# Designing a minibinder for an acylphosphatase: strand edge, charged rim

The target is an acylphosphatase from Actinomycetes, a member of a family of small enzymes that hydrolyse acyl phosphates. The binder is a 92-residue helical minibinder. The site poses a mixed chemical problem: an exposed strand offers aromatic side chains and open backbone polar groups, while lysines and arginines crowd the rim. A binder has to bury grease in one place and satisfy charge in another, only a few residues apart.

Everything here is computed, structures and outcomes alike: the verdicts come from a model's own judgement of each interface, and nothing has been measured in a lab.

Target sequence: MADRLTAYVHGLVQGVGFRWWVRGEAVELDLTGSATNLPDGRVCVVAEGSGDHLEELLHRLQEKRTSHRRPGRVDRVAFKWSPAKGERGFSVE

Starting binder sequence: DSFARRLQERAESMTAEERRRFLRDLARQFRRTDDPAERRRLVRRAFIVVSVAQLNFGDGDAPELYDLFWDAYENGGEARRRALDELEALLA

The predicted pose of the binder on its target:
């Protein structure tokens, strides 16, 4: 059963290439979903796929010092898990 | 991961005091744990509960709890001990 991660990323994450970086990581990890700028300055990342790959994406989002050339600065990530809803592709919105 | 979802649902049902007690117990376990896989499992559980506190309940301590658990996870030695001491004080 595929899982769904919804992550709200706080920090310097808009206007710095962060959503495109998320798409690249997600494609590498065989995940579908989206990365969306929110009006309050957060980015909402939705990802669906295997639990192991989702946990890796979450870890990459959470690192204070990136090991995967993440642009910007991530201060914290609040997240939730749910059943997959059938996301296709990975969009930047 | 069904375990992560079950913990999330459990945390959603906790009172603020119960979530703080759960996090305090995790910090104490984390202090005694040197195995990298066990440390990663413990910090994942902490972040699930902190996320619930922030997203569902607007807990104002969530940003500091996040930073302290992450610091305790990434560092060793004195930096780790200081982060854990601060966690236990904040969660007391």
């Amino acid at each position: 059963m595929a899982d769904r991660l919804t992550a709200y990323v706080h920090g310097l994450v808009q206007g710095v290439g962060f959503r495109w970086w998320v798409r690249g990581e997600a494609v590498e990890l065989d995940l579908t979903g989206s990365a969306t700028n929110l009006p309050d300055g957060r980015v909402c990342v939705v990802a669906e796929g295997s639990g192991d790959h989702l946990e890796e994406l979450l870890h990459r989002l959470q690192e204070k010092r990136t090991s995967h050339r993440r642009p910007g600065r991530v201060d914290r990530v609040a997240f939730k898990w749910s059943p997959a809803k059938g996301e296709r592709g990975f969009s930047v919105e | 991961d069904s375990f992560a979802r079950r913990l999330q649902e459990r945390a959603e049902s906790m009172t603020a005091e119960e979530r703080r007690r759960f996090l305090r117990d995790l910090a104490r376990q984390f202090r005694r744990t040197d195995d990298p896989a066990e440390r990663r499992r413990l910090v994942r559980r902490a972040f699930i509960v902190v996320s619930v506190a922030q997203l569902n309940f607007g807990d104002g301590d969530a940003p500091e709890l996040y930073d302290l658990f992450w610091d305790a996870y990434e560092n060793g030695g004195e930096a780790r001990r200081r982060a854990l001491d601060e966690l236990e004080a904040l969660l007391a």

In the starting model, binder helices 1 and 3 cover the target strand around F79 and W81, and helix 4 lies near Q62, K64 and R76. This start is the first parent sequence. Each candidate is compared with the current parent, and replaces it only if predicted to be better.

## Q8R, Q54L and E74I

Problem: Binder Q8 lies against target K80 and W81 and hydrogen-bonds to the W81 backbone. Q54 hydrogen-bonds to target H10, and E74 only grazes K64. What happens when these become arginine, leucine and isoleucine?

Solution: The candidate is predicted to impair binding severely, so the parent sequence stays. The model cannot place the complex reliably, leaving no new contacts to read. Two polar partners and a negative charge near a lysine are lost together, which may contribute, but the mutations are not separated.

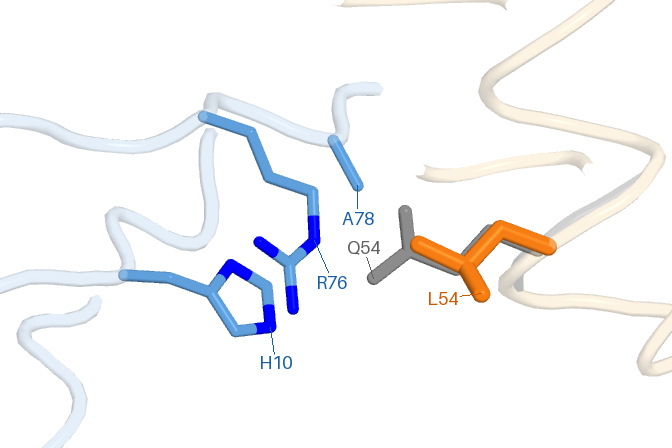
Q54L, laid onto the parent's pose, with target residues H10, R76 and A78; the old side chain is gray, the new one orange and the target blue. The close-ups each come from a single predicted structure, whose polar contacts are dashed; the description keeps to bonds found in a majority of the models.

## Q8W, W70Y and D71W

Problem: Q8 is the same strand-facing glutamine. W70, on helix 4, covers target Q62, E63 and K64, while its neighbour D71 has no lasting contact. Can tryptophan at 8 and 71, with tyrosine at 70, do more?

Solution: Computed binding goes down sharply, and the parent sequence is kept. Again the pose is unreliable. Tryptophan is far bulkier than glutamine and cannot mimic its amide, a plausible difficulty at position 8, though any of the three mutations could be responsible.

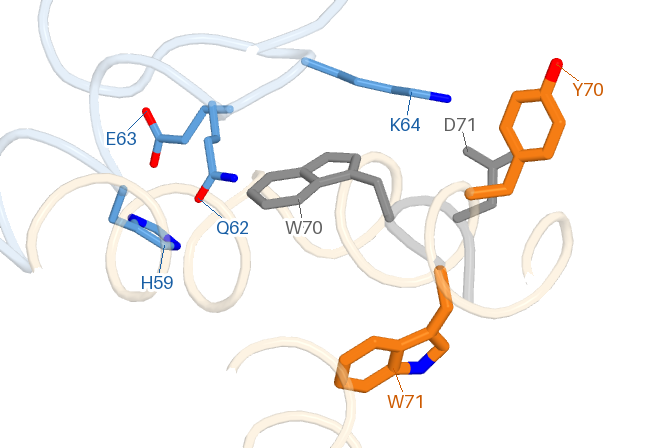
W70Y and D71W, laid onto the parent's pose, beside target H59, Q62, E63 and K64.

## Q8R and E74F

Problem: Arginine at Q8 would put a positive charge beside target K80. Phenylalanine at E74 would swap an acid near K64 for an aromatic ring. Does this pair suit the site?

Solution: It is predicted to be strongly deleterious, and the parent sequence does not change. The model gives no dependable placement. Like charges near K80 and a lost acid near K64 both fit the result, but neither mutation is isolated.

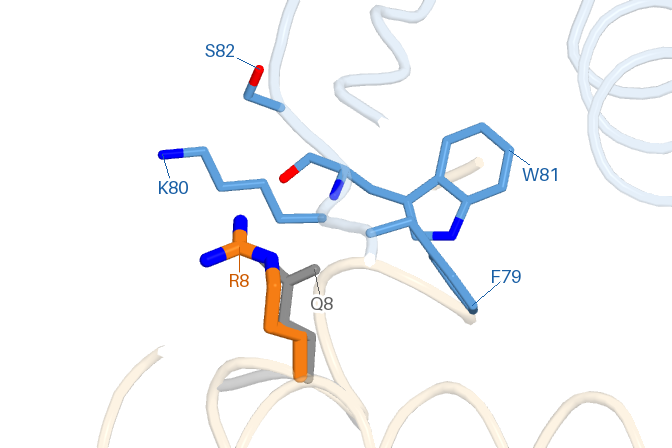
Q8R, laid onto the parent's pose, with target F79, K80, W81 and S82.

## W70Y

Problem: Now W70 changes alone. Its large ring system rests on target Q62, E63 and K64 without a hydrogen bond. Is a smaller aromatic with a hydroxyl a fair trade?

Solution: This candidate is predicted to improve binding and becomes the new parent sequence. Y70 still lies on K64 and now hydrogen-bonds to its backbone, while nearby Y66 gains a hydrogen bond to Q62. A likely reason is that the hydroxyl satisfies a polar group that tryptophan leaves alone.

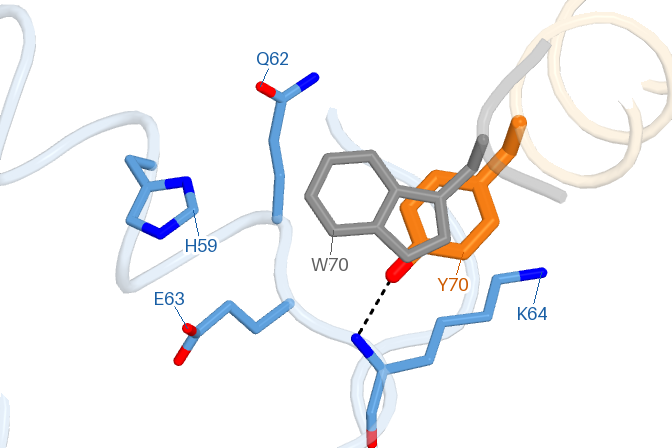
W70Y beside target H59, Q62, E63 and K64.

## R5Y and Y70I

Problem: Binder R5 forms a salt bridge with target D3 and rests on W81, S82 and P83. Y70 holds the K64 backbone. What if R5 becomes tyrosine and Y70 becomes isoleucine?

Solution: Computed binding goes down, so the parent sequence remains. Y5 keeps W81 and S82 but has no salt bridge, and I70 touches K64 without the hydrogen bond. E74 gains contact with K64. Both mutations remove a polar interaction, a probable cost that cannot be divided between them.

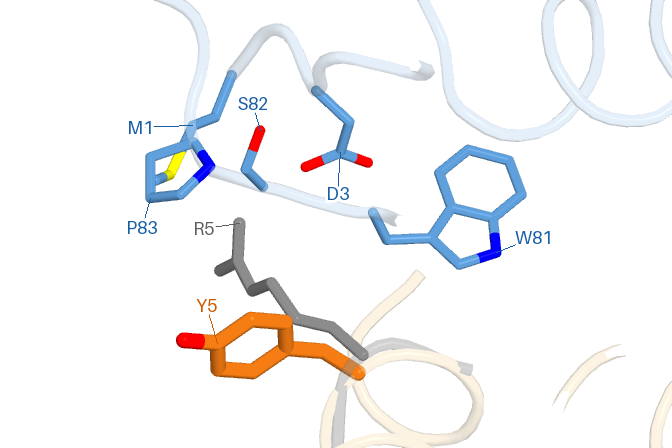
R5Y near target M1, D3, W81, S82 and P83.

## A4L and R5H

Problem: A4 sits at the margin, just reaching target W81, next to R5 with its salt bridge to D3. Would a larger greasy residue at 4 and a histidine at 5 serve better?

Solution: The pair is predicted to impair binding, and the parent sequence stands. L4 now brushes E55 instead of W81, and H5 touches only W81. Histidine is shorter than arginine and usually less charged, which fits the lost contact with D3; the share due to A4L is unknown.

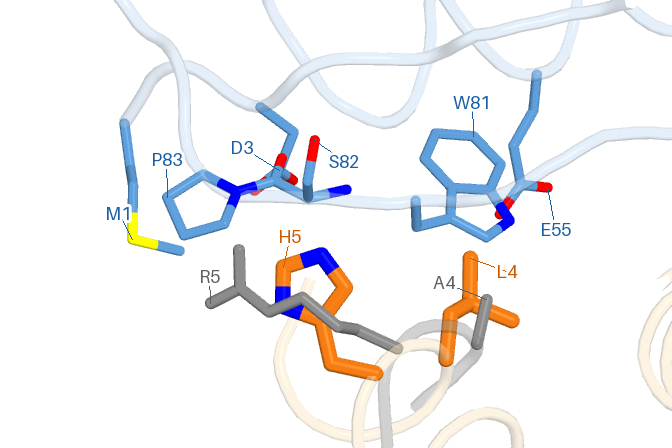
A4L and R5H near target M1, D3, E55, W81, S82 and P83.

## Q8K, F47H and Y66H

Problem: Q8 holds the W81 backbone, F47 covers Q62 and F79, and Y66 hydrogen-bonds to Q62 while lying on R76. Can a lysine and two histidines replace them?

Solution: The outcome is predicted to be much worse, and the parent sequence carries on. No trustworthy pose emerges. Lysine brings positive charge near K80, and histidine is more polar than phenylalanine beside F79; either might matter, but the three mutations arrive together.

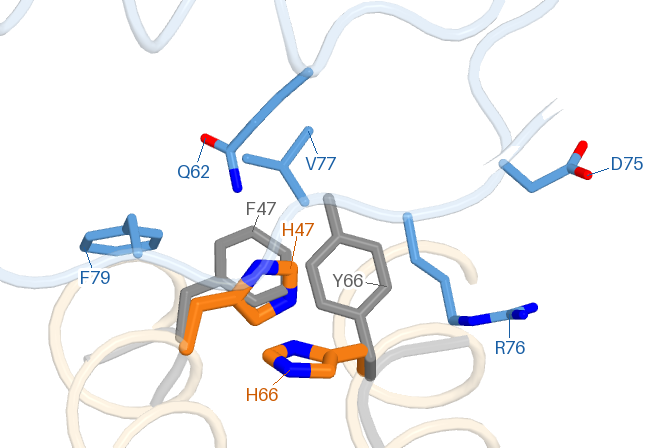
F47H and Y66H, laid onto the parent's pose, with target Q62, D75, R76, V77 and F79.

## R44Y, F47L and D67W

Problem: R44 grazes target E55, F47 covers Q62 and F79, and D67 forms salt bridges with K64 and R76. Can tyrosine, leucine and tryptophan make up for what they replace?

Solution: The set is predicted to diminish binding greatly, so the parent sequence holds. Yet there are many new contacts: Y44 reaches E55, F79 and W81, with a hydrogen bond to W81; W67 hydrogen-bonds to the D75 backbone; and D71 pairs with K64. L47 keeps only F79, and the hydrogen bonds of Y66 and Y70 disappear. The lost acid at 67, between two positive residues, is one likely cost among several changes.

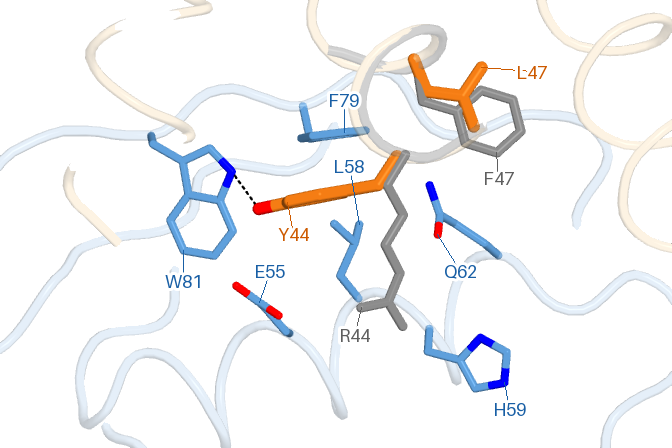
R44Y and F47L near target E55, L58, H59, Q62, F79 and W81.

## A4L and Y70F

Problem: Y70F removes just the hydroxyl that reaches the K64 backbone, and A4L again enlarges the marginal alanine. How much can such small changes matter?

Solution: Computed binding goes down by a large margin, and the parent sequence is unchanged. F70 still lies on K64 but has no hydrogen bond, and the D67 salt bridge with K64 is lost too. The missing hydroxyl is a reasonable suspect, although A4L clouds the reading.

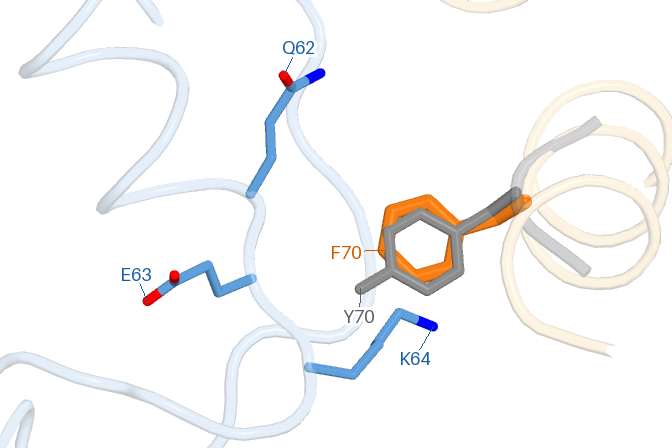
Y70F beside target Q62, E63 and K64.

## D67N

Problem: D67 sits between target K64 and R76, paired with both. Asparagine has nearly the same shape but no charge. Is shape enough?

Solution: Apparently not: this single mutation is predicted to be highly deleterious, and the parent sequence stays. N67 keeps a hydrogen bond to K64, but both salt bridges are gone, as is the Y66 hydrogen bond to Q62. The likely reason is the lost negative charge between two positive side chains.

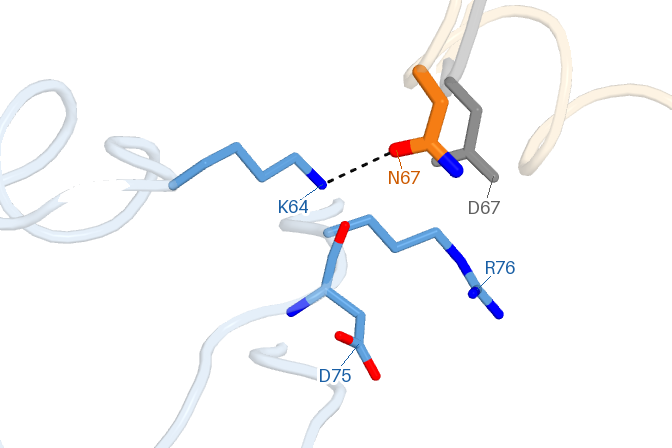
D67N between target K64, D75 and R76.

## F47W, L55Y and Y70F

Problem: F47 covers Q62 and F79, L55 nestles against Y8, A78 and F79, and Y70 holds the K64 backbone. Does more aromatic surface help at the first two, with phenylalanine at the third?

Solution: Binding is predicted to suffer badly, leaving the parent sequence in place. The modelled complex is too uncertain to interpret. Larger rings may not fit where F47 and L55 sit, but this candidate cannot say which mutation does the damage.

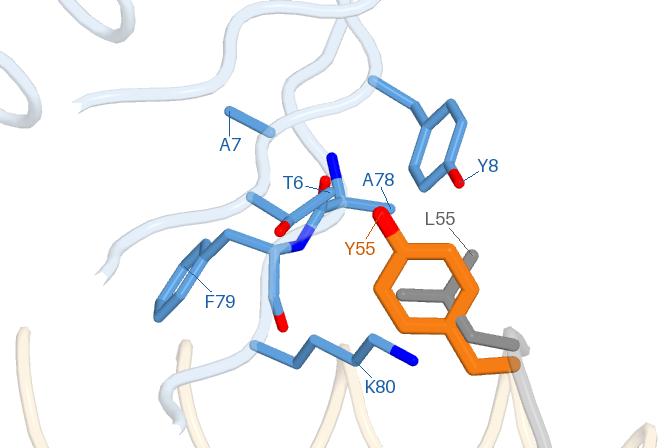
L55Y near target T6, A7, Y8, A78, F79 and K80.

## L55W

Problem: Here L55 changes alone, from a compact greasy residue against Y8, A78 and F79 to the largest aromatic. Is there room?

Solution: The mutation is predicted to impair binding heavily, and the parent sequence is retained. The model loses its confident placement. Since tryptophan is also hydrophobic, size is the more likely problem.

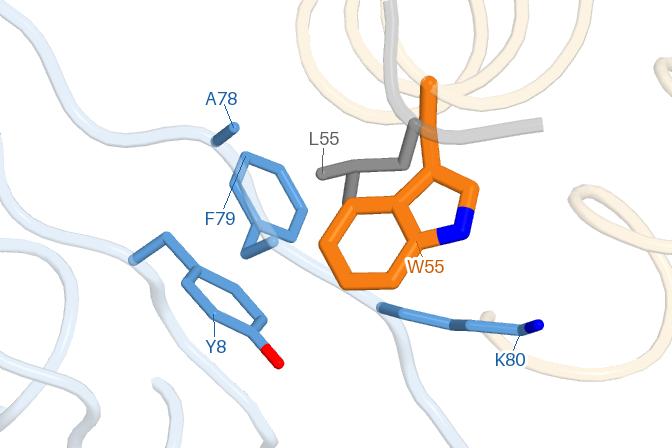
L55W near target Y8, A78, F79 and K80.

## Y66Q

Problem: Y66 lies on target R76 and hydrogen-bonds to Q62. Glutamine can still hydrogen-bond, but has no ring. Which property counts?

Solution: Computed binding goes down, and the parent sequence persists. Q66 finds a hydrogen bond to the V77 backbone but no longer covers R76. The new polar contact seems not to repay the lost aromatic surface.

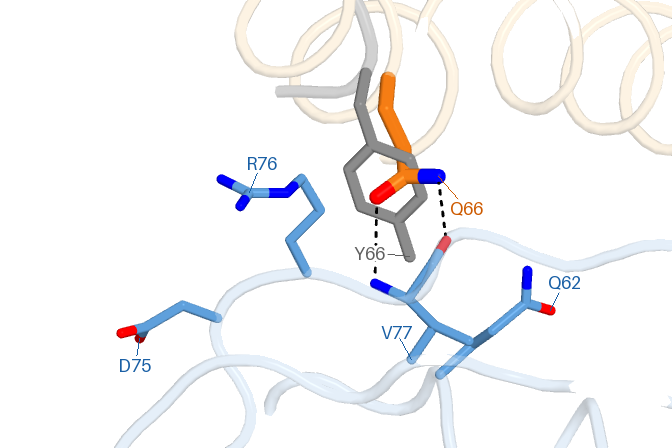
Y66Q near target Q62, D75, R76 and V77.

## S51D and Y70V

Problem: S51 is small, fits against A78 and F79, and hydrogen-bonds to the F79 backbone. Y70 holds the K64 backbone. Can aspartate and valine take over?

Solution: The pair is predicted to be severely deleterious, so the parent sequence remains. No reliable pose is found. Aspartate brings bulk and charge to a greasy spot, and valine cannot hydrogen-bond through its side chain; the two effects remain tangled.

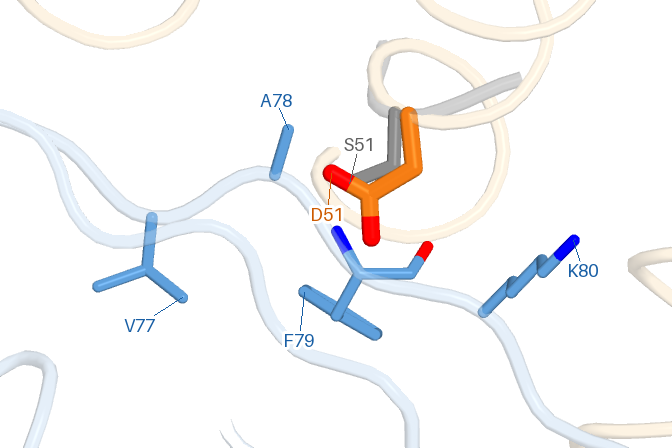
S51D, laid onto the parent's pose, near target V77, A78, F79 and K80.

## R44S and D67A

Problem: R44 merely grazes E55, while D67 pairs with K64 and R76. What is left if both are trimmed?

Solution: The candidate is predicted to impair binding, and the parent sequence survives. Neither new residue holds a lasting contact, and Y66 loses its hydrogen bond to Q62. Losing the acid at 67 is the likelier cost, though the contacts don't explain why this drop is smaller than with D67N.

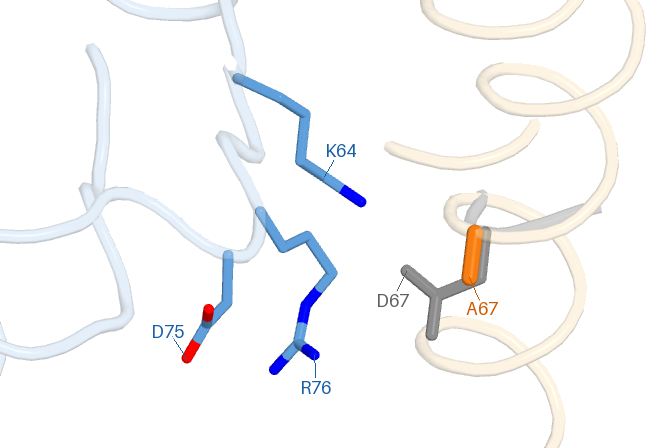
D67A near target K64, D75 and R76.

## D1M and F3E

Problem: Neither D1 nor F3, at the binder's N-terminal end, has a lasting contact with the target. Can methionine and glutamate there change anything?

Solution: They are predicted to boost binding, and this candidate becomes the parent sequence. The new residues don't touch the target either, so the contacts offer no explanation. Exchanging an exposed phenylalanine for a charged residue might suit the binder itself, but that is a guess.

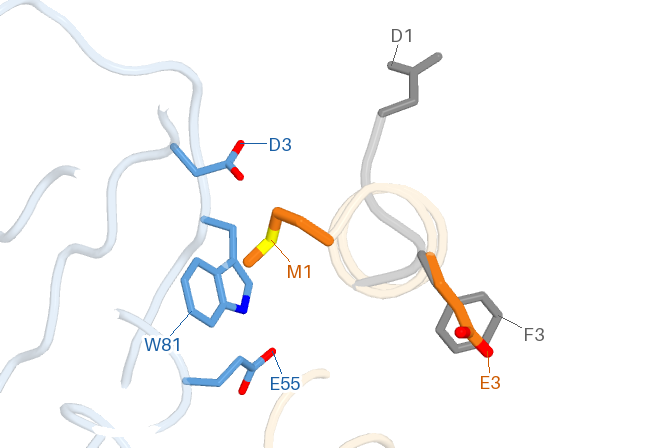
D1M and F3E, with the old binder laid onto the new pose, near target D3, E55 and W81.

## Q29R, A53Q and Y70R

Problem: Q29 and A53 make no lasting target contact. Y70 lies on K64 and holds its backbone. Arginine at 70 is longer, but brings positive charge beside a lysine. Does reach outweigh repulsion?

Solution: Together the mutations are predicted to be beneficial, and the candidate is the new parent sequence. R70 hydrogen-bonds to the backbone of Q62, V74 and D75 and still lies on K64. D71 now pairs with K64, Q54 bonds to R76, and E74 covers E63, while R5, Y66 and D67 give up polar contacts. R70's many hydrogen bonds are a plausible source of the gain, but positions 29 and 53 changed too.

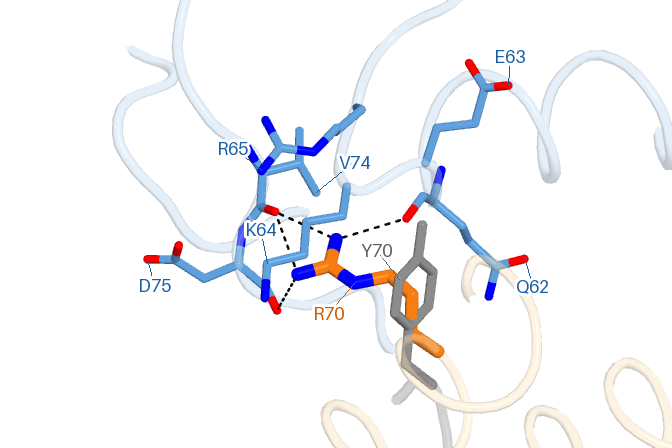
Y70R near target Q62, E63, K64, R65, V74 and D75.

## E74Y

Problem: E74 now lies on E63 and K64 and hydrogen-bonds to the backbone of K64 and R65. Is an aromatic ring a better use of this position?

Solution: The mutation is predicted to be neutral, so the parent sequence is kept. Y74 covers H59, Q62, E63 and K64 and hydrogen-bonds to H59, and Y66 regains its bond to Q62. R70 exchanges the D75 backbone for that of E63. Lost and gained contacts probably balance.

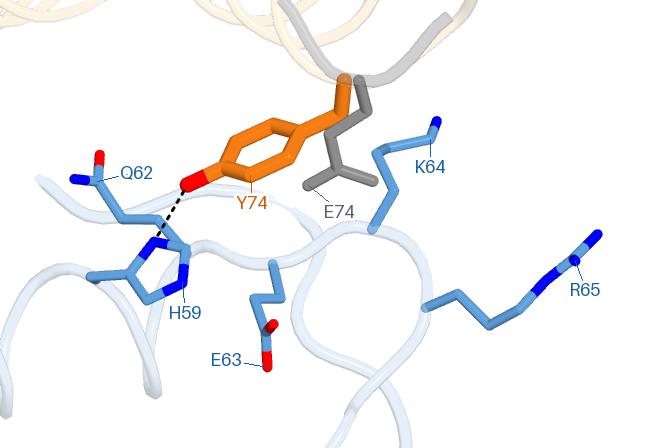
E74Y near target H59, Q62, E63, K64 and R65.

## The final design

The best design overall is the parent sequence from the Q29R, A53Q and Y70R candidate. It differs from the start by D1M, F3E, Q29R, A53Q and W70R, and is predicted to bind far better.

Final binder sequence: MSEARRLQERAESMTAEERRRFLRDLARRFRRTDDPAERRRLVRRAFIVVSVQQLNFGDGDAPELYDLFRDAYENGGEARRRALDELEALLA

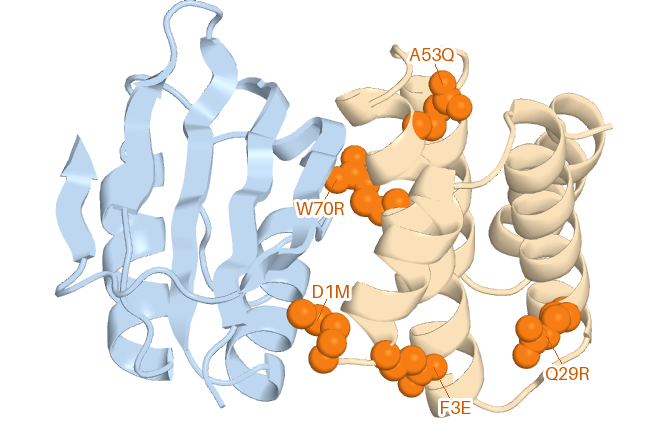
The whole final complex, with the target pale blue, the binder pale orange and the side chains that differ from the start shown as orange spheres.

## What this target wants from a binder

The predictions favor a snug, mostly greasy face against the strand. L55 is best left compact: tryptophan alone is heavily penalized there. F47 covers F79, and S51 adds a small side chain that reaches the F79 backbone; their replacements all fare badly, but only in combinations. Q8 supplies a neutral polar contact to the W81 backbone, and arginine, lysine and tryptophan there appear only in failing sets.

Helix 4 needs polar reach and well-placed charge. At 70, tyrosine beats tryptophan on its own, and arginine arrives with a further gain, whereas isoleucine, phenylalanine and valine appear only in weaker candidates. At 66, an aromatic ring over R76 is favored over glutamine. An acid near K64 and R76 looks valuable: D67N is costly alone, although in the final model D71 is the one that pairs with K64. Position 74 tolerates glutamate or tyrosine in the final setting.

The things to avoid are oversized rings against the strand, extra positive charge near K80, and greasy side chains where the rim offers hydrogen bonds. The gain from D1M and F3E is a reminder that residues away from the interface can also shift a prediction, for reasons the contacts do not show.